Target, an acetaldehyde dehydrogenase from Actinomycetota: MVDVPNRALITEAAAELLRTLQGRHGALMFHQSGGCCDGSSPMCYPDGEFLVGDRDVLLGTLDVGDADARSKGTFGVPVWISGSQFEAWKHTQLVIDVVPGRGGGFSLETPEGMRFLSRGRAYTEEENRLLDGDPPVTGSRYERGERPRDGGTHVVAEASDACPIPAARPAIAHS

Starting minibinder: GTRRAYFEYEGPDGTWDVLFEVDDDDVPTKAEASLKDDPGRRLRLSRKRLREFARRNARPFRDALRRRR

Predicted starting complex, target first:
């Protein structure tokens, strides 16, 4: 049995907001924006509102549910990122956090006076080796029914060991 | 019939091209937004989400409809 780390985690504070948004809007999704560090945010939409591209990759599916309120996996929140942004960030574990502030664009947390943000933890060499053997599911494969294996716990108490993710360089990973 | 119009929206993730439809009373009924630097990244707003977005951004919607004349 291989113990591959989750590519996406969420803090308890962000999970609390996400559960509130699930109650209000139903199924949700994240799509990680690809800007520099100030413009780099996990945007939250009703699931299906952001049209996932064939080359987007699924970092993971967050389970933030209360064990008594709903079954795990039934209300999972997929976390998507573009393929090119993934190539820039693949050595960093994404930790979704939340702070007070102005959200933006079309993201669902904006009316709540809150802003989701991306923090990152650099993987160890061993973690990177395990992840190299377990590439993420692409949007096209997901559309055909492929799913990642379930991970362990996605909610962490704090993002104290995670740093703001460094500015992502725009990249064309293919022609 | 359906009337369509367009405007650019500046968001934290970039500039979006917003294409929308209105009914005979100029109430927005459908919208798609696509990211200008990556047009394959598209949103299809539900009616509820569109109404909330249009209320918060009334001037761009009004100006876009005026430009169709």
């Amino acid at each position: 049995m291989v113990d591959v780390p989750n590519r996406a985690l969420i803090t308890e504070a962000a999970a609390e907001l996400l559960r509130t948004l699930q109650g209000r809007h139903g199924a949700l999704m994240f799509h990680q924006s690809g800007g520099c560090c100030d413009g780099s945010s996990p945007m939250c939409y009703p699931d299906g509102e952001f049209l996932v591209g064939d080359r987007d990759v699924l970092l993971g599916t967050l389970d933030v549910g209360d064990a008594d309120a709903r079954s795990k996996g039934t209300f999972g929140v997929p976390v998507w990122i573009s393929g090119s942004q993934f190539e820039a960030w693949k050595h960093t574990q994404l930790v979704i956090d939340v702070v007070p502030g102005r959200g933006g664009g079309f993201s669902l947390e904006t009316p709540e006076g809150m802003r989701f943000l991306s923090r990152g933890r650099a993987y160890t060499e061993e973690e990177n080796r395990l992840l190299d053997g377990d590439p993420p599911v692409t949007g096209s494969r997901y559309e055909r029914g492929e799913r990642p294996r379930d991970g362990g716990t996605h909610v962490v108490a704090e993002a104290s060991d995670a740093c703001p993710i460094p500015a992502a360089r725009p990249a064309i990973a293919h022609s | 019939g359906t009337r369509r119009a367009y405007f650019e929206y500046e968001g934290p993730d970039g500039t979006w091209d917003v294409l929308f439809e209105v009914d005979d009373d100029d109430v927005p009924t459908k919208a798609e937004a696509s990211l200008k630097d990556d047009p394959g990244r598209r949103l299809r707003l539900s009616r509820k989400r569109l109404r909330e977005f249009a209320r918060r951004n009334a001037r761009p919607f009004r100006d876009a409809l005026r430009r169709r004349r």

Every structure and effect described here is a computational prediction, not a measurement.

## Trial 1

R42A+L43V ranks lower than the starting design, which remains the parent sequence. Binder R42 pairs backbone to backbone with target L51, while its strand neighbour L43 nestles among target Y45, E49, F50 and F106. Neither smaller replacement keeps a steady contact, and the binder docks differently, suggesting that this strand helps position it.

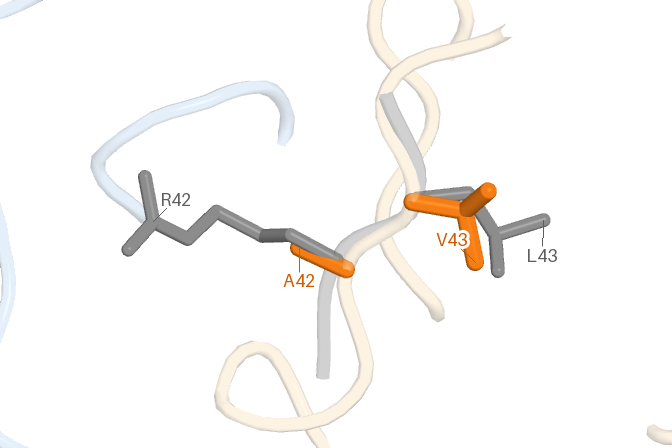
Binder changes R42A+L43V, with old side chains gray and new ones orange; target residues, blue when drawn, are out of range here. Each close-up shows one of several predicted models, with close polar atoms joined by dashes; some don't hold up in repeat predictions, and the text doesn't count them.

## Trial 2

D13Y+A33I+D38E leaves predicted affinity about the same and is not kept. In a binder loop, Y13 retains the contact with target M43, adds S33 and F50, and hydrogen bonds to the H31 backbone. Binder I33 meets target F106 as alanine does, and binder position 38 stays off the interface. The extra contacts bring no net benefit.

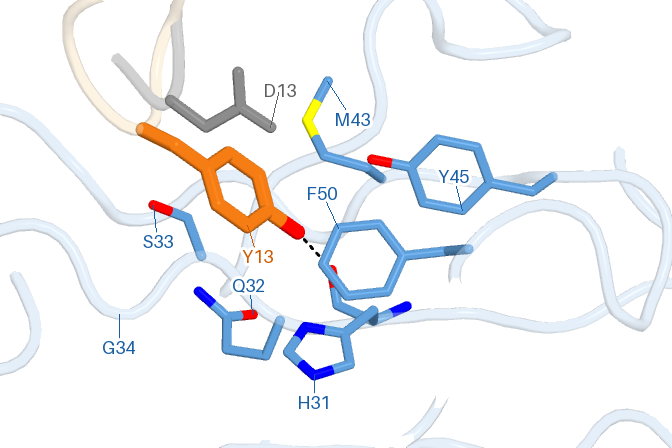
Binder D13Y with target H31, S33, M43 and F50.

## Trial 3

R41L+R42L is predicted to weaken binding greatly, leaving no reliable docking arrangement. In the parent sequence, loop residue R41 lies against target F50 and forms a salt bridge with target D56. Leucine cannot supply that charge, a plausible cause, though the change at binder position 42 may also contribute.

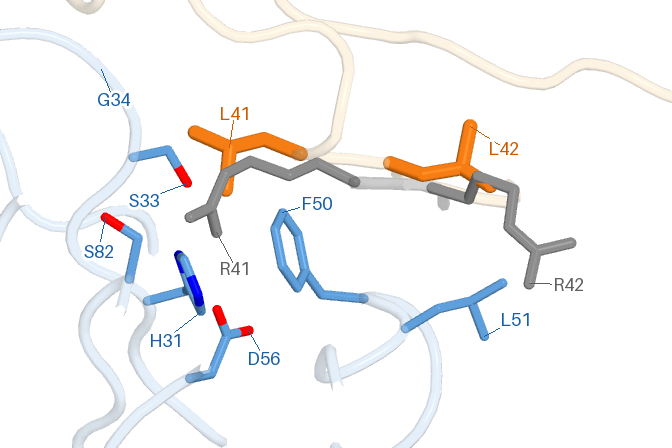
Binder R41L+R42L with target F50, L51 and D56.

## Trial 4

With G11L+A33Y+F53W, predicted affinity is far lower, and the binder's placement becomes uncertain. In the parent sequence, A33 and F53 both touch target F106, and G11 grazes target G105. All three replacements are bulkier, so they may crowd this target loop.

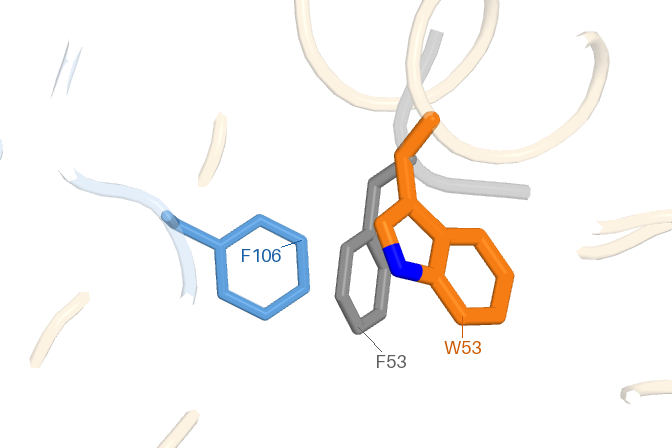
Binder F53W with target F106.

## Trial 5

G11T+D13E is predicted to boost binding and becomes the parent sequence. Binder T11, in the first strand, rests on target G105 as binder P12 loosens its contact there. Binder E13 still touches target M43, but also reaches G104 and hydrogen bonds to the G105 backbone. Elsewhere, binder K48 gains a hydrogen bond to the backbone of target R24. Glycines leave the backbone accessible, which may suit glutamate's longer reach, but neither change is tested alone.

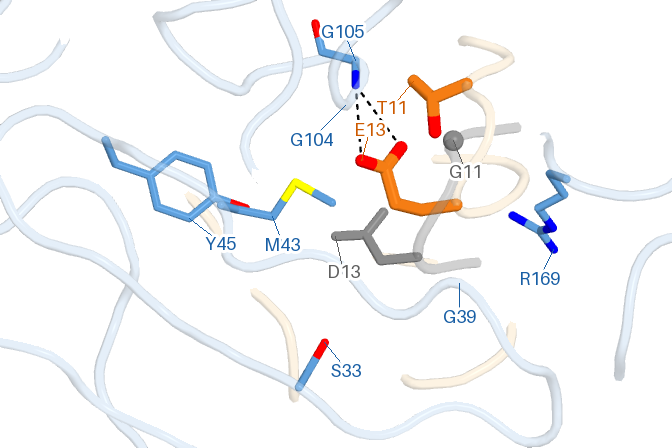
Binder G11T+D13E with target M43, G104 and G105.

## Trial 6

The predicted effect of L35D+L50A is neutral, so the parent sequence stays. Neither binder position, 35 in the third strand or 50 in the first helix, has a steady target contact before or after. The bond from binder K48 to target R24 disappears, suggesting that it matters little.

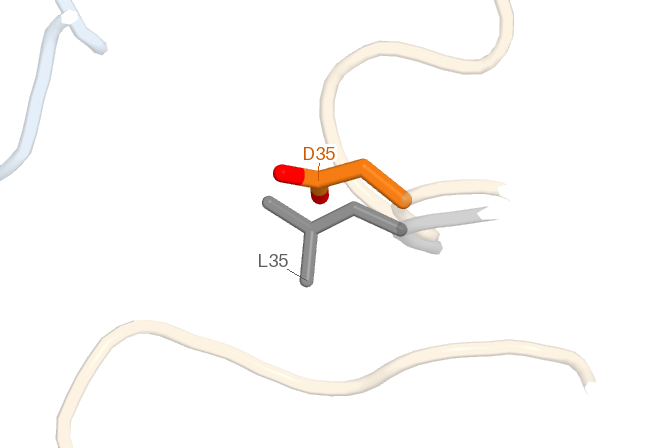
Binder L35D, with no target residue near enough to show.

## Trial 7

E13D+R42M+L45H ranks far lower, with no dependable bound structure. It shortens the binder side chain that reaches target G105, replaces the arginine beside target L51, and puts a polar ring where binder L45 touches target E49 and F106. Any of these could be responsible.

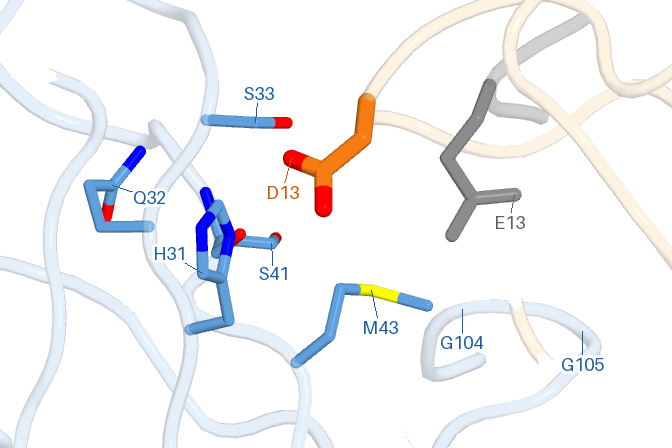
Binder E13D with target M43, G104 and G105.

## Trial 8

W16V+S46T+F53L is predicted to diminish binding sharply, and the docking is unresolved. Binder W16 and F53 both lie against target F106 in the parent sequence, whereas binder S46 only brushes target E49. Removing two aromatic rings probably leaves the target phenylalanine poorly enclosed.

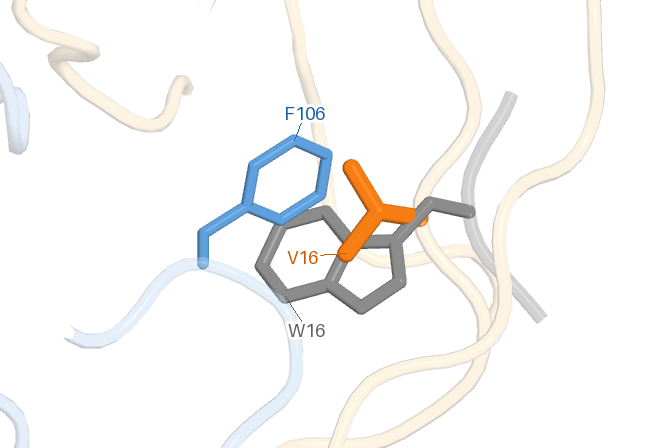
Binder W16V, overlaid on the parent's pose, with target F106.

## Trial 9

For P12E+F53Y, the predicted effect is strongly negative. The binder shifts: E12 lacks proline's light touch on target G103 and G105, and binder positions 53 and 33 both lose target F106. Tyrosine's hydroxyl may fit badly in this nonpolar cluster, or losing proline may loosen the loop.

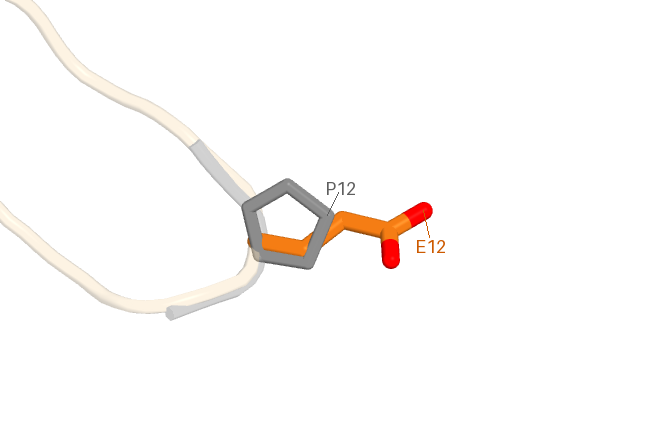
Binder P12E, with no target residue within drawing range.

## Trial 10

R4T+L50A+N57H ranks higher and is carried forward as the parent sequence. None of these binder positions has a steady target contact, before or after. The binder nevertheless shifts, so that its Y9 hydrogen bonds to the backbone of target G105 and its E13 rests on target S33. The benefit appears indirect, and the contacts do not reveal which change produces it.

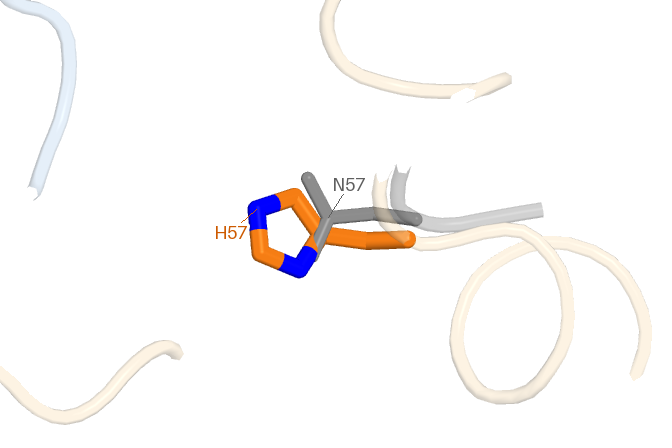
Binder N57H, with no target residue close enough to draw.

## Trial 11

Predicted affinity is much lower with A33I+E52R+F53L. Binder I33 and L53 still touch target F106, and binder position 52 stays off the interface. However, the binder moves, its Y9 loses the hydrogen bond to target G105, and its L45 leaves target F106. Reshaping the cluster around that ring may cost more than binder R41's new hydrogen bond to target S33 returns.

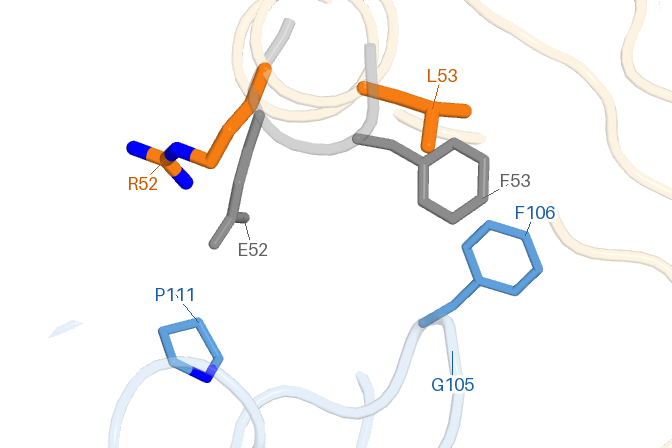
Binder E52R+F53L with target G105, F106 and P111.

## Trial 12

Y9R+E13R+R42K is predicted to weaken binding. In the shifted complex, binder K42 preserves the backbone pairing with target L51, and binder R13 hydrogen bonds to target S33 and touches F50. Binder R9, though, loses tyrosine's hold on target G105 and F106, which seems the likeliest cause.

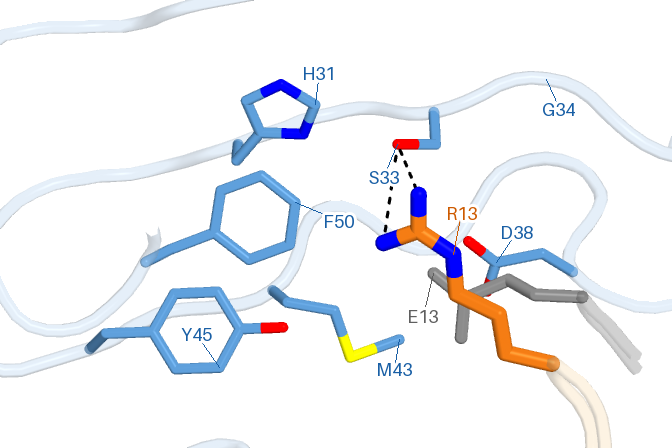
Binder E13R with target S33, M43 and F50.

## Trial 13

P12D+E13D+F53L has a negative predicted effect. The binder loop gives up its contacts with target G39 and S33, leaving D13 just grazing target M43. Binder L53 hardly reaches target F106. Thinner packing at both sites could explain the drop.

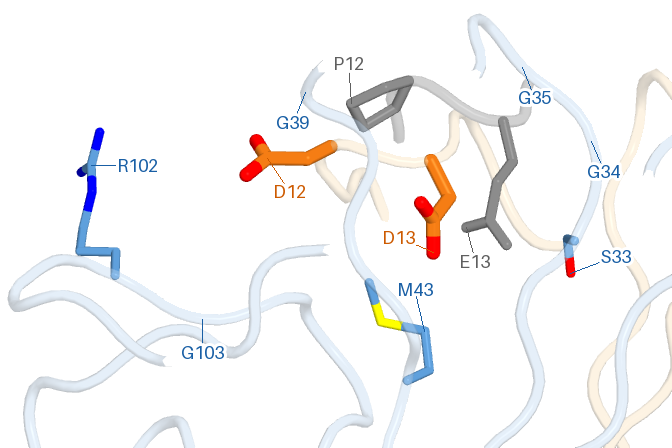
Binder P12D+E13D with target S33, G39 and M43.

## Trial 14

A33R+R41N+F53L ranks much lower, and the binder cannot be placed reliably. The changes introduce a charge and remove an aromatic ring where the parent sequence surrounds target F106. Asparagine also cannot reproduce binder R41's salt bridge to target D56, so both patches probably suffer.

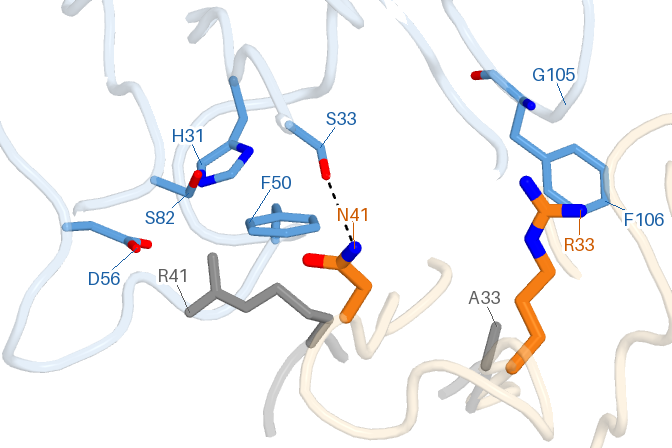
Binder A33R+R41N with target F50, D56 and F106.

## Trial 15

R41I+L43Q+K48Y is predicted to diminish binding greatly, with no trustworthy docking. Binder K48 only skims target H25, so the likelier problems are losing the charge opposite target D56 and putting polar glutamine among target Y45, F50 and F106.

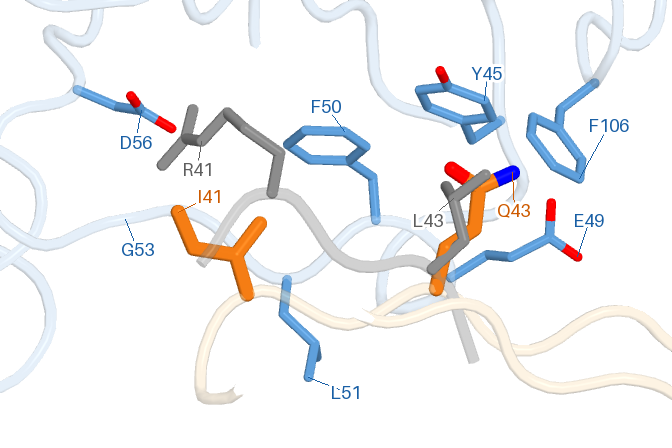
Binder R41I+L43Q with target Y45, F50, D56 and F106.

## Trial 16

With Y9M+W16H+R41S, the predicted effect is strongly negative. Binder M9 and H16 still reach target F106 from a shifted position, but the hydrogen bond to target G105 is gone. Binder S41 loses the salt bridge to target D56 and scarcely meets F50. Merely touching target F106 appears insufficient.

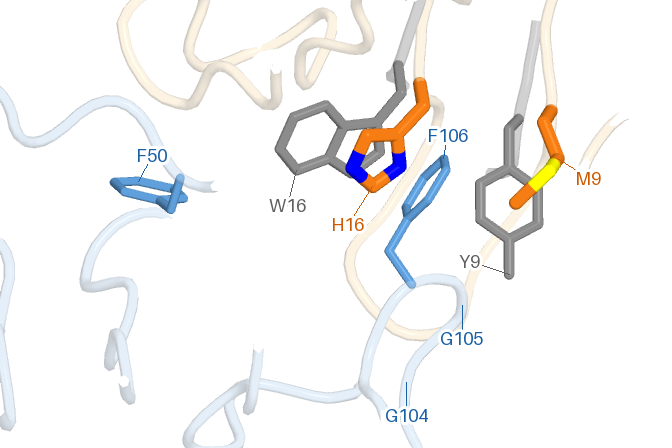
Binder Y9M+W16H with target G105 and F106.

## Trial 17

L45K+R49V gives far lower predicted affinity and no clear binding mode. In the parent sequence, helix residue R49 forms a salt bridge with target E49, hydrogen bonds to the F106 backbone and lies along P46 and L108. Valine can make neither polar interaction, and binder K45 would bring a charge beside target F106, so both changes are suspect.

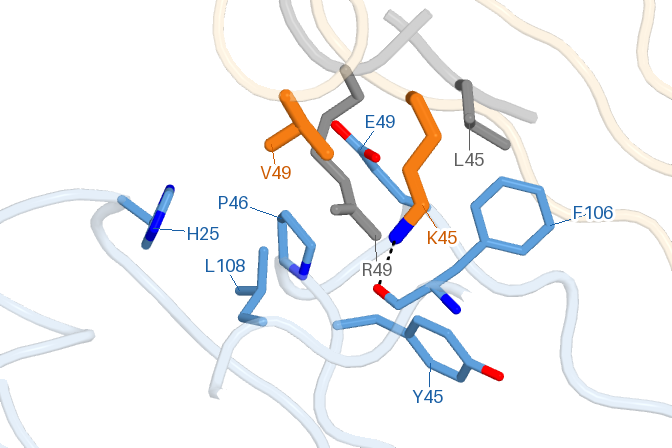
Binder L45K+R49V with target P46, E49, F106 and L108.

## Trial 18

S34T+P60L ranks level with the parent sequence and is not adopted. Binder positions 34, in the third strand, and 60, in the second helix, make no lasting target contact in either form, consistent with the neutral result.

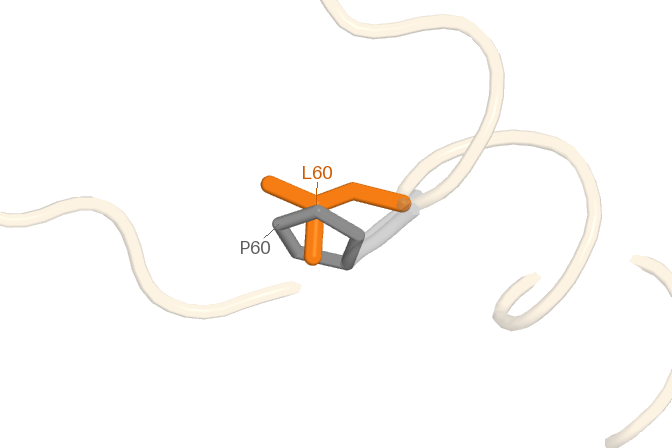
Binder P60L, with no target residue nearby to show.

## The final design

The best design comes from trial 10. It carries R4T+G11T+D13E+L50A+N57H, ranks far higher than the start, and has a confidently predicted interface.

Final sequence: GTRTAYFEYETPEGTWDVLFEVDDDDVPTKAEASLKDDPGRRLRLSRKRAREFARRHARPFRDALRRRR

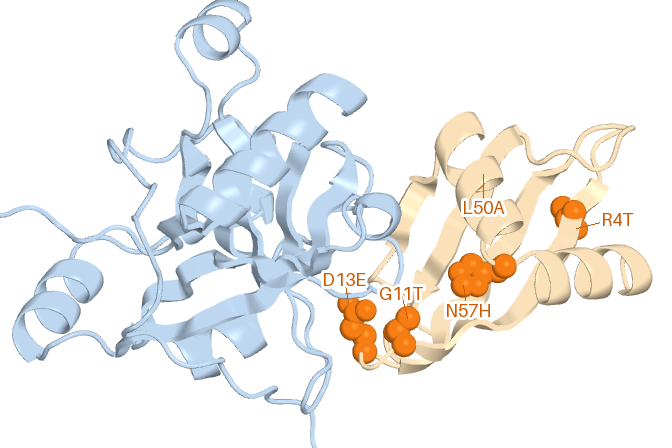
The final complex, with the target pale blue, the binder pale orange and side chains that differ from the start as orange spheres.

Every trial combines changes, so preferences at single positions are inferences. The predictions favor a nonpolar enclosure for target F106: binder aromatics Y9, W16 and F53, leucines L43 and L45, and a small A33, although isoleucine there is tolerated in one combination. Beside it, they favor a strand whose R42 and R44 backbones pair with target L51 and E49, flanked by binder R41 and R49 forming salt bridges to target D56 and E49.

Near the target's glycine-rich loops, the favored binder has T11, P12 and E13, with Y9 hydrogen bonding to target G105. The predictions argue against adding charge or large rings around target F106, making binder L43 or L45 polar, or replacing binder R41, R49 or F53.